Mutating a minibinder against phosphoglycerate mutase

The target is phosphoglycerate mutase: MRRVIVWRHGETAHNAGGVFQGQLDTELSERGHEQARRAARVLAGRGAQRLVSSDLRRARQTASELAAVSGLEVEPDERLREIHVGRWQGLTHAEVTSRYPQAQLALERGEDVVRGETGERLADVAARTLAAFEDVVAGLHEHGTAVLATHGLATRALVCAVVGLDVAQASQALVGLRNCHWADLVEHPTGWRLEKWNTGAPDADATGTIAHPVP

The starting binder is: NPDIAFLVGFLANIASPDDVRRTGMTPEELAEWVLDRAFNINGFDFNFDEEQFQEFADQLEELVR

Structure prediction before any mutation:
């Protein structure tokens, strides 16, 4: 029974609120590093065979905390990047809403639109993250575990593709993964199953970050 | 704060005032819910610090009355 842990990166350092990051190469904050260290101590106990990461710094920095305590090497894979937001990159939410009001309305209706004219749909993210997942799994031993360090929307797209969930329904039914939280995928005879969603290290809940802070 | 203005407008697009009041949420619980929805629907990750979060929650007080 093979296992894949899909791990969202820690909190990022940024000084201006509300810009679309997409594939901007932002770094972890100090709190993001602390989140990653705490999660890494839990994940180190899983005996992972492989540690594969998005090549964006925030994901590599998160994965490096697990590498430091497990002795695993971080294998970068650009297919695990966050959604490409095209011309929205670096824009504020107000600027995107003003320039792309129909795209904003379509997203609110649950439609999967191409971000920023030249970016991706969630379906595109699903395709490339699934390809990375399949390649990683093919290299696992029969009982092997892999950790994939990736991003918030990339995790949802991948998990839905692996287990056969509709992404729009999953967006409504599931809370967002918090920073440094993970999902557990387990191989069953009839396919992969989502065993756990939004798992985190103990004692992080008061300071842990989802898409929003906890008071 | 333009991020808070966006989130207030976003909330108005996804829930009616009556639906919000029916939940019995505190302003802070509602703020957390709105941030989660913005992330899940639009991919917006606001990374509010404690002051920004409380400022957002305070602007929701009238809605939850």

All structures and binding effects described here are computational predictions rather than experimental measurements.

The first trial is F44S/F46L/F48L, in a binder loop. Phe44 rests on target Phe20 and His93, Phe46 shares that histidine, and Phe48 has no stable contact. Computationally, the variant binds comparably to the parent sequence, which is retained. Ser44 keeps both partners and hydrogen-bonds to the target's Val19 backbone, Leu46 still meets His93, and Leu48 grazes the target. New polar contacts may offset the lost aromatic surface.

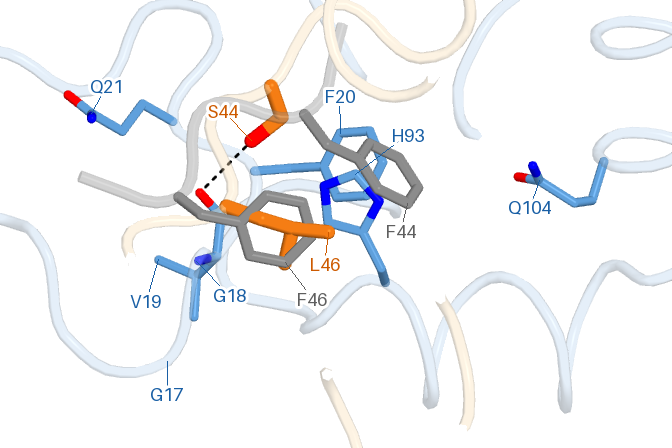
F44S/F46L near target Val19, Phe20 and His93, with old side chains gray, new ones orange and target residues blue. In every panel, a dashed line is a polar contact in that particular model; the description keeps to bonds found in a majority of the models.

D49H changes a binder loop residue with no steady partner. Versus the parent sequence, it is predicted to bind equally well and is not kept. The binder shifts and its Glu32 pairs with target Arg178, but His49 only brushes target Asn15, suggesting a peripheral position.

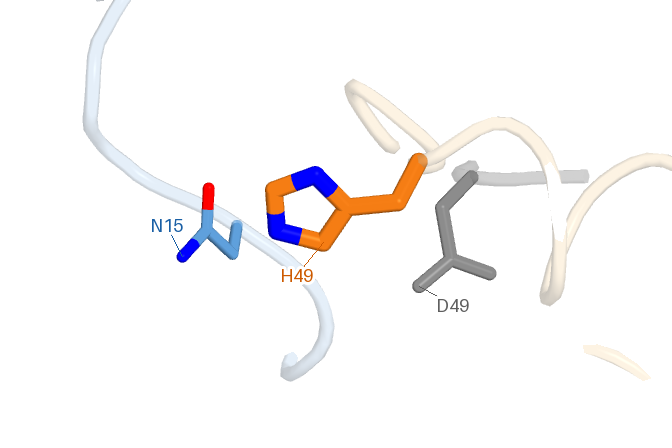
D49H beside target Asn15.

F6M/D36I alters two binder helices. Phe6, in helix 1, lies against target His93, while Asp36, in helix 3, touches target Val175 and hydrogen-bonds to the Gly176 backbone. With these mutations, the binder is predicted to hold the target less firmly. No reliable pose emerges. Isoleucine cannot make aspartate's hydrogen bond, a plausible cost, although either mutation could be responsible.

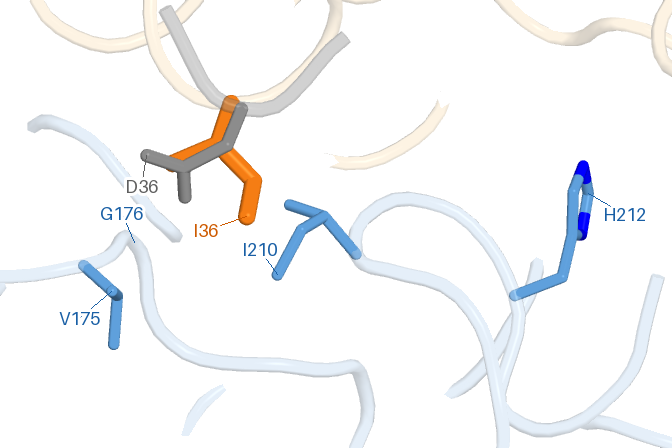
D36I near target Val175 and Gly176.

E32P replaces a helix 3 glutamate that leans on target His212. The computed binding matches that of the parent sequence, which stays. The pose adjusts and Pro32 settles on target Pro213, apparently trading one contact for a similar one.

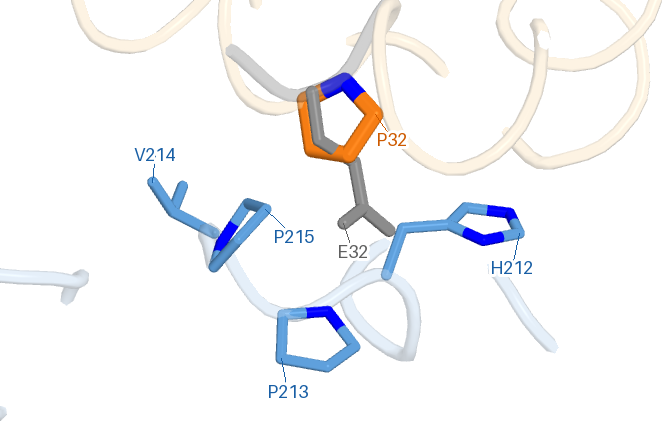
E32P beside target His212 and Pro213.

N13R/F39H changes Asn13 in helix 1, which grazes target Glu108, and Phe39 in helix 3, which covers target Gly152. The pair is predicted to bind far better and becomes the parent sequence. In a shifted pose, Arg13 forms a salt bridge with Glu108, while His39 only skims target Arg8 and Leu153. Pairing a long, positive side chain with the carboxylate probably helps, though this trial alone cannot separate the mutations.

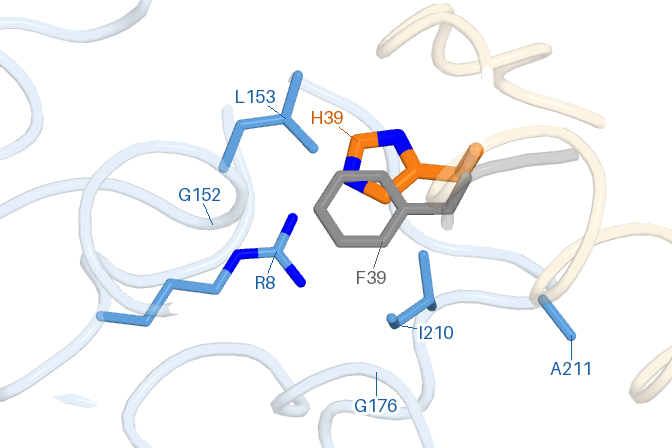
F39H near target Arg8, Gly152 and Leu153.

F44M/D45I/N47S returns to the binder loop. Phe44 now contacts target Gly18, Val19, Phe20 and His93. Asp45 lightly touches target Arg8, its salt-bridge partner in the starting design, and Asn47 makes only glancing contacts. The modelled binder holds the target far less firmly. Without a dependable pose the cause is uncertain, but removing the negative charge near Arg8 is one candidate.

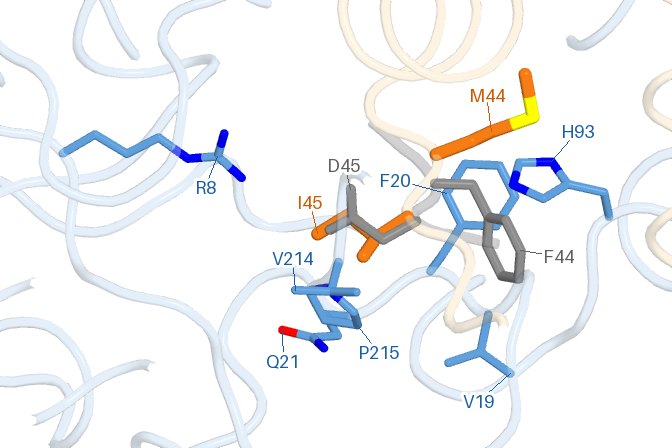
F44M/D45I near target Arg8, Phe20 and His93.

F44V changes the same loop phenylalanine alone. Computationally, this binder compares favorably with the parent sequence and replaces it. Val44 retains target Gly18, Phe20 and His93, while binder Phe6, Phe10 and Ile14 gain contacts with target Ala94, His93 and Glu108, respectively. A compact hydrophobic side chain may let helix 1 settle more closely.

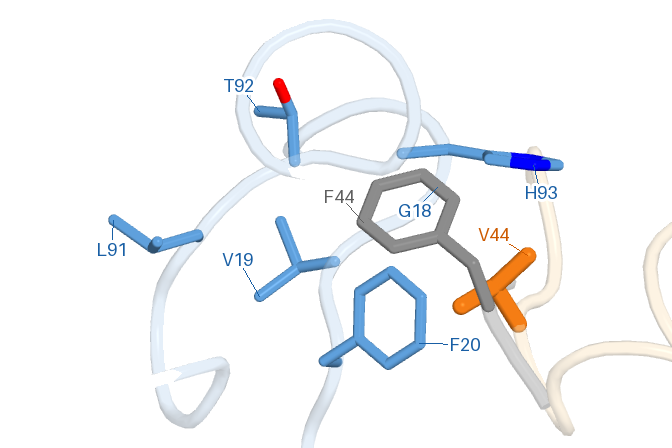
F44V among target Gly18, Phe20 and His93.

N40I/V44F/E50T restores that phenylalanine and changes two helical residues. Asn40, in helix 3, hydrogen-bonds to target Arg156 and the backbone of Leu174 and Gly176, while Glu50, in helix 4, grazes target His212. Versus the parent sequence, predicted binding is far worse. Ile40 still touches the target but makes none of those bonds, and helix 1 loses its new contacts with Ala94 and His93. Both the missing amide and the reversal of F44V probably contribute.

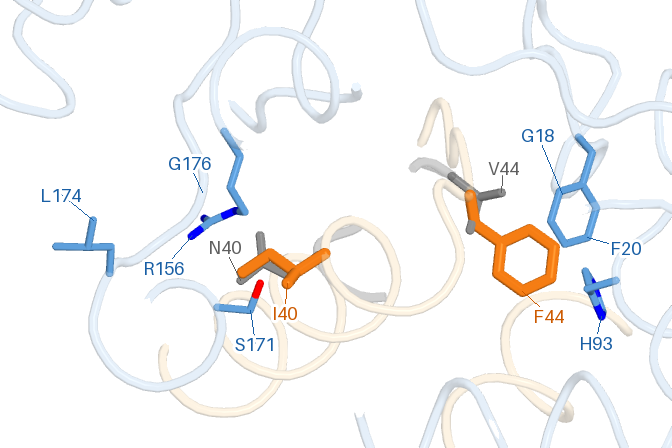
N40I/V44F near target Phe20, His93, Arg156 and Gly176.

I14E replaces the helix 1 isoleucine lying against target Glu108. With this mutation, the binder is expected to hold the target far less firmly. Glu14 scarcely reaches Glu108, and binder Phe6 and Phe10 lose contacts too. Repulsion between the carboxylates likely unsettles the helix.

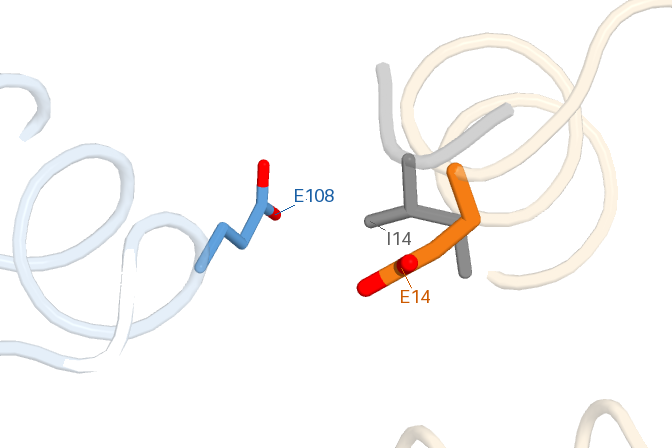
I14E beside target Glu108.

E50P/F53L alters helix 4, where Glu50 brushes target His212 and Phe53 rests on it. The variant is computed to bind comparably to the parent sequence and is set aside. Pro50 meets target Pro213, while Leu53 has no lasting contact, so the ring at position 53 seems dispensable.

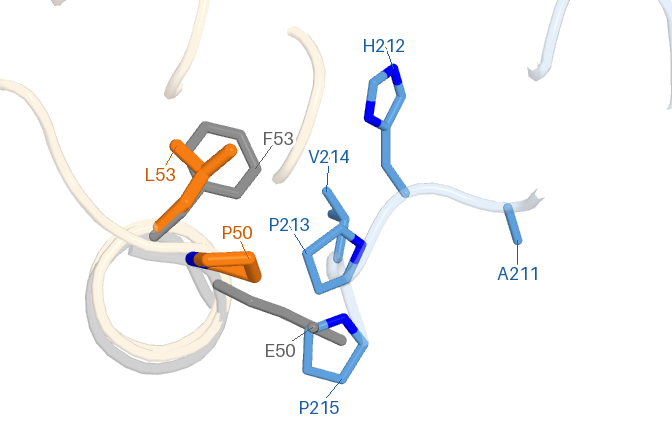
E50P/F53L near target His212 and Pro213.

H39F reverts the helix 3 histidine, which sits loosely among target Arg8, Gly152, Gly176 and their neighbors. It is predicted to bind equally well, so the parent sequence keeps His39. Phe39 fits more closely against those three residues without evident benefit. This points to N13R as the source of the earlier large gain.

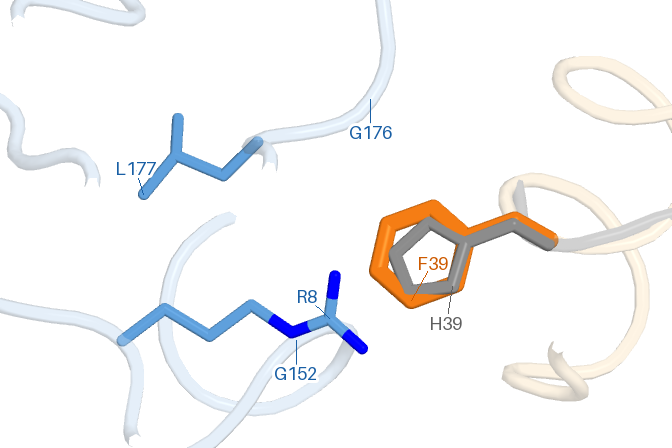
H39F among target Arg8, Gly152 and Gly176.

D36E/F46H/F53L changes binder Asp36, bonded to the target's Gly176 backbone; Phe46, against target Gly17, Gly18 and His93; and Phe53, against target His212. The modelled binder holds the target just as firmly, and the parent sequence stands. Glu36 preserves the hydrogen bond, His46 adds one to His93, and Leu53 again loses contact. Keeping a carboxylate at 36 and some packing at 46 appears sufficient.

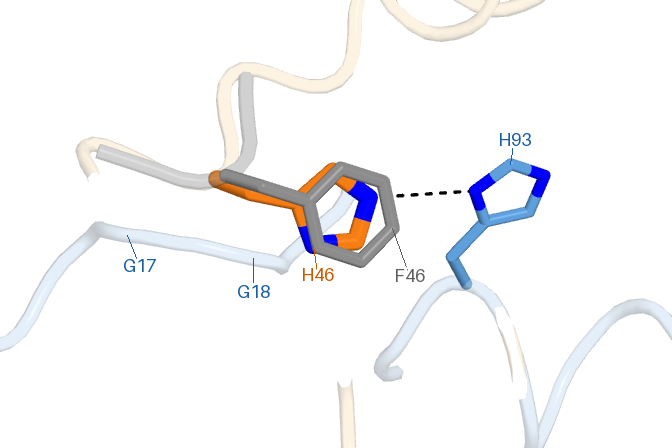
F46H beside target Gly17, Gly18 and His93.

F6Y/E32V adds a hydroxyl to binder Phe6, which contacts target His93, Ala94 and Thr97, and replaces Glu32, which skims target Arg178 and Pro213. Computationally, the variant compares unfavorably with the parent sequence. Tyr6 hydrogen-bonds to His93, but binder Phe10 loses its packing there and Asn42 its hydrogen bond, while Val32 hardly reaches target His212. The new bond may come at the expense of others, although neither mutation is tested alone.

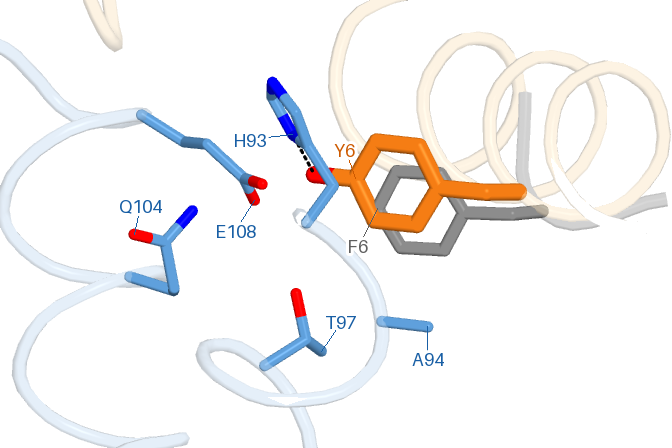
F6Y near target His93, Ala94 and Thr97.

D3E/F6S/H39F revisits binder Phe6 and the loosely seated His39, and lengthens Asp3, a helix 1 residue grazing target Gly17. The combination is predicted to bind better and becomes the parent sequence. Glu3 hydrogen-bonds to target Thr92 and the Ala94 backbone, Ser6 bonds to target His93, and Phe39 nestles against target Arg8, Gly152 and Gly176. Since H39F alone is neutral, the helix 1 pair probably matters, with glutamate supplying reach and serine a hydroxyl without tyrosine's bulk.

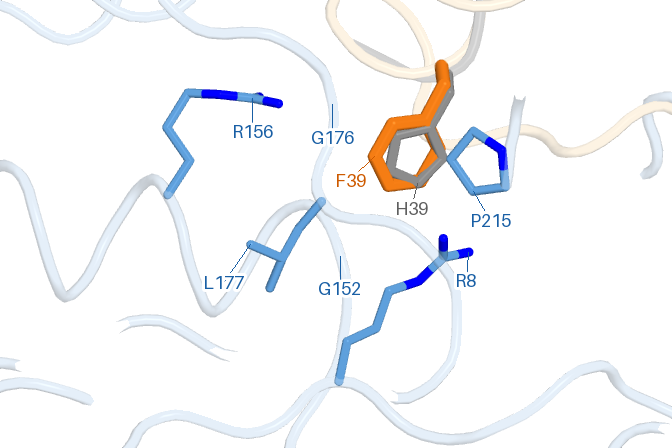
H39F near target Arg8, Gly152, Leu177 and Pro215.

E3Y/D36L/D45L removes three binder carboxylates. Glu3 bonds to target Thr92 and Ala94, Asp36 bonds to target Gly176, and Asp45 forms a salt bridge with target Arg8. With these mutations, the predicted hold on the target is far weaker. The binder cannot be placed with confidence, so lost polar contacts are a likely explanation but cannot be assigned individual blame.

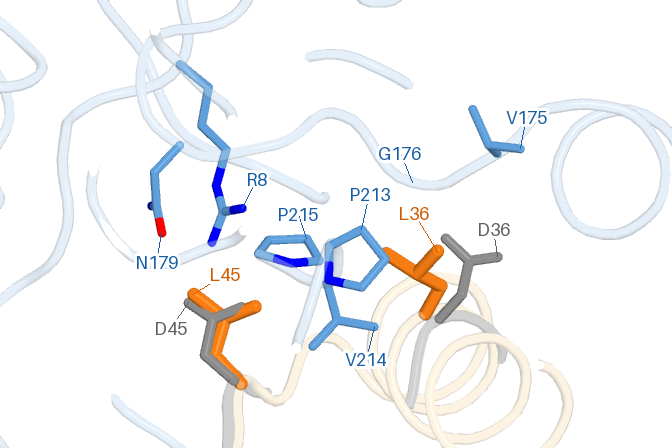
D45L/D36L laid onto the parent sequence's pose, near target Arg8, Val175 and Gly176.

R13H/R37N/N42L changes binder Arg13, paired with target Glu108, and two helix 3 residues: Arg37, bonded to the target's Ser171 backbone, and Asn42, which touches target Phe20 and bonds to Gln104. Versus the parent sequence, the variant is predicted to bind far worse. His13 offers Glu108 a hydrogen bond in place of the salt bridge, Asn37 loses contact, and Leu42 lies on target His93 and Leu107. The new packing apparently cannot repay the combined loss of charge, reach and hydrogen bonding.

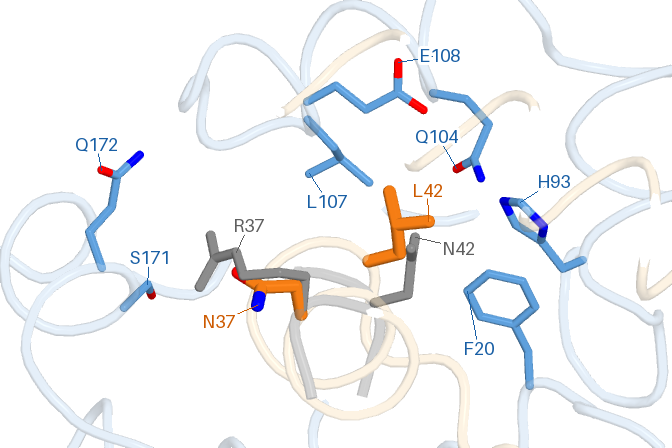
N42L/R37N near target His93, Gln104, Leu107 and Ser171.

The best design carries D3E/F6S/N13R/F44V and is predicted to bind far better than the start, with a confidently modelled interface: NPEIASLVGFLARIASPDDVRRTGMTPEELAEWVLDRAFNINGVDFNFDEEQFQEFADQLEELVR

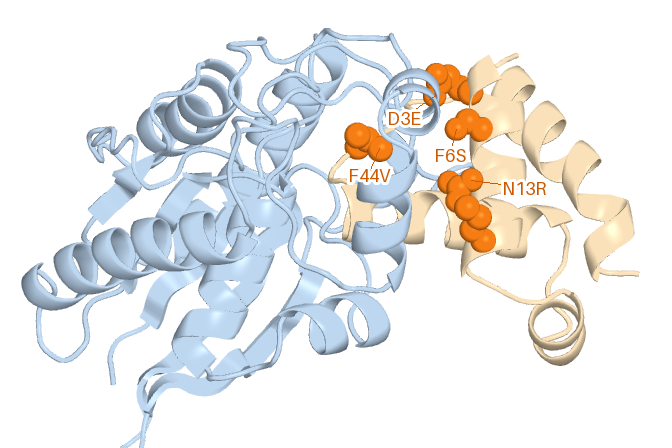
The final complex, with the target pale blue, the binder pale orange and side chains that differ from the start as orange spheres.

In binder helix 1, the predictions favor a positive Arg13 and a hydrophobic Ile14 facing target Glu108, with polar Glu3 and small Ser6 bonding to target Thr92 through Ala94. In helix 3, they favor a carboxylate at 36 and the hydrogen-bonding Arg37, Asn40 and Asn42. In the loop, they favor compact Val44 against target Phe20 and acidic Asp45 beside target Arg8. Support for the polar residues comes from grouped mutations and is less certain individually.

Binder position 39 accepts phenylalanine or histidine, and positions 46, 48, 49, 50 and 53 tolerate the replacements tried. The predictions argue against a negative charge at 14, a return to phenylalanine at 44, and hydrophobic replacements for the polar side chains at 36, 40, 42 and 45.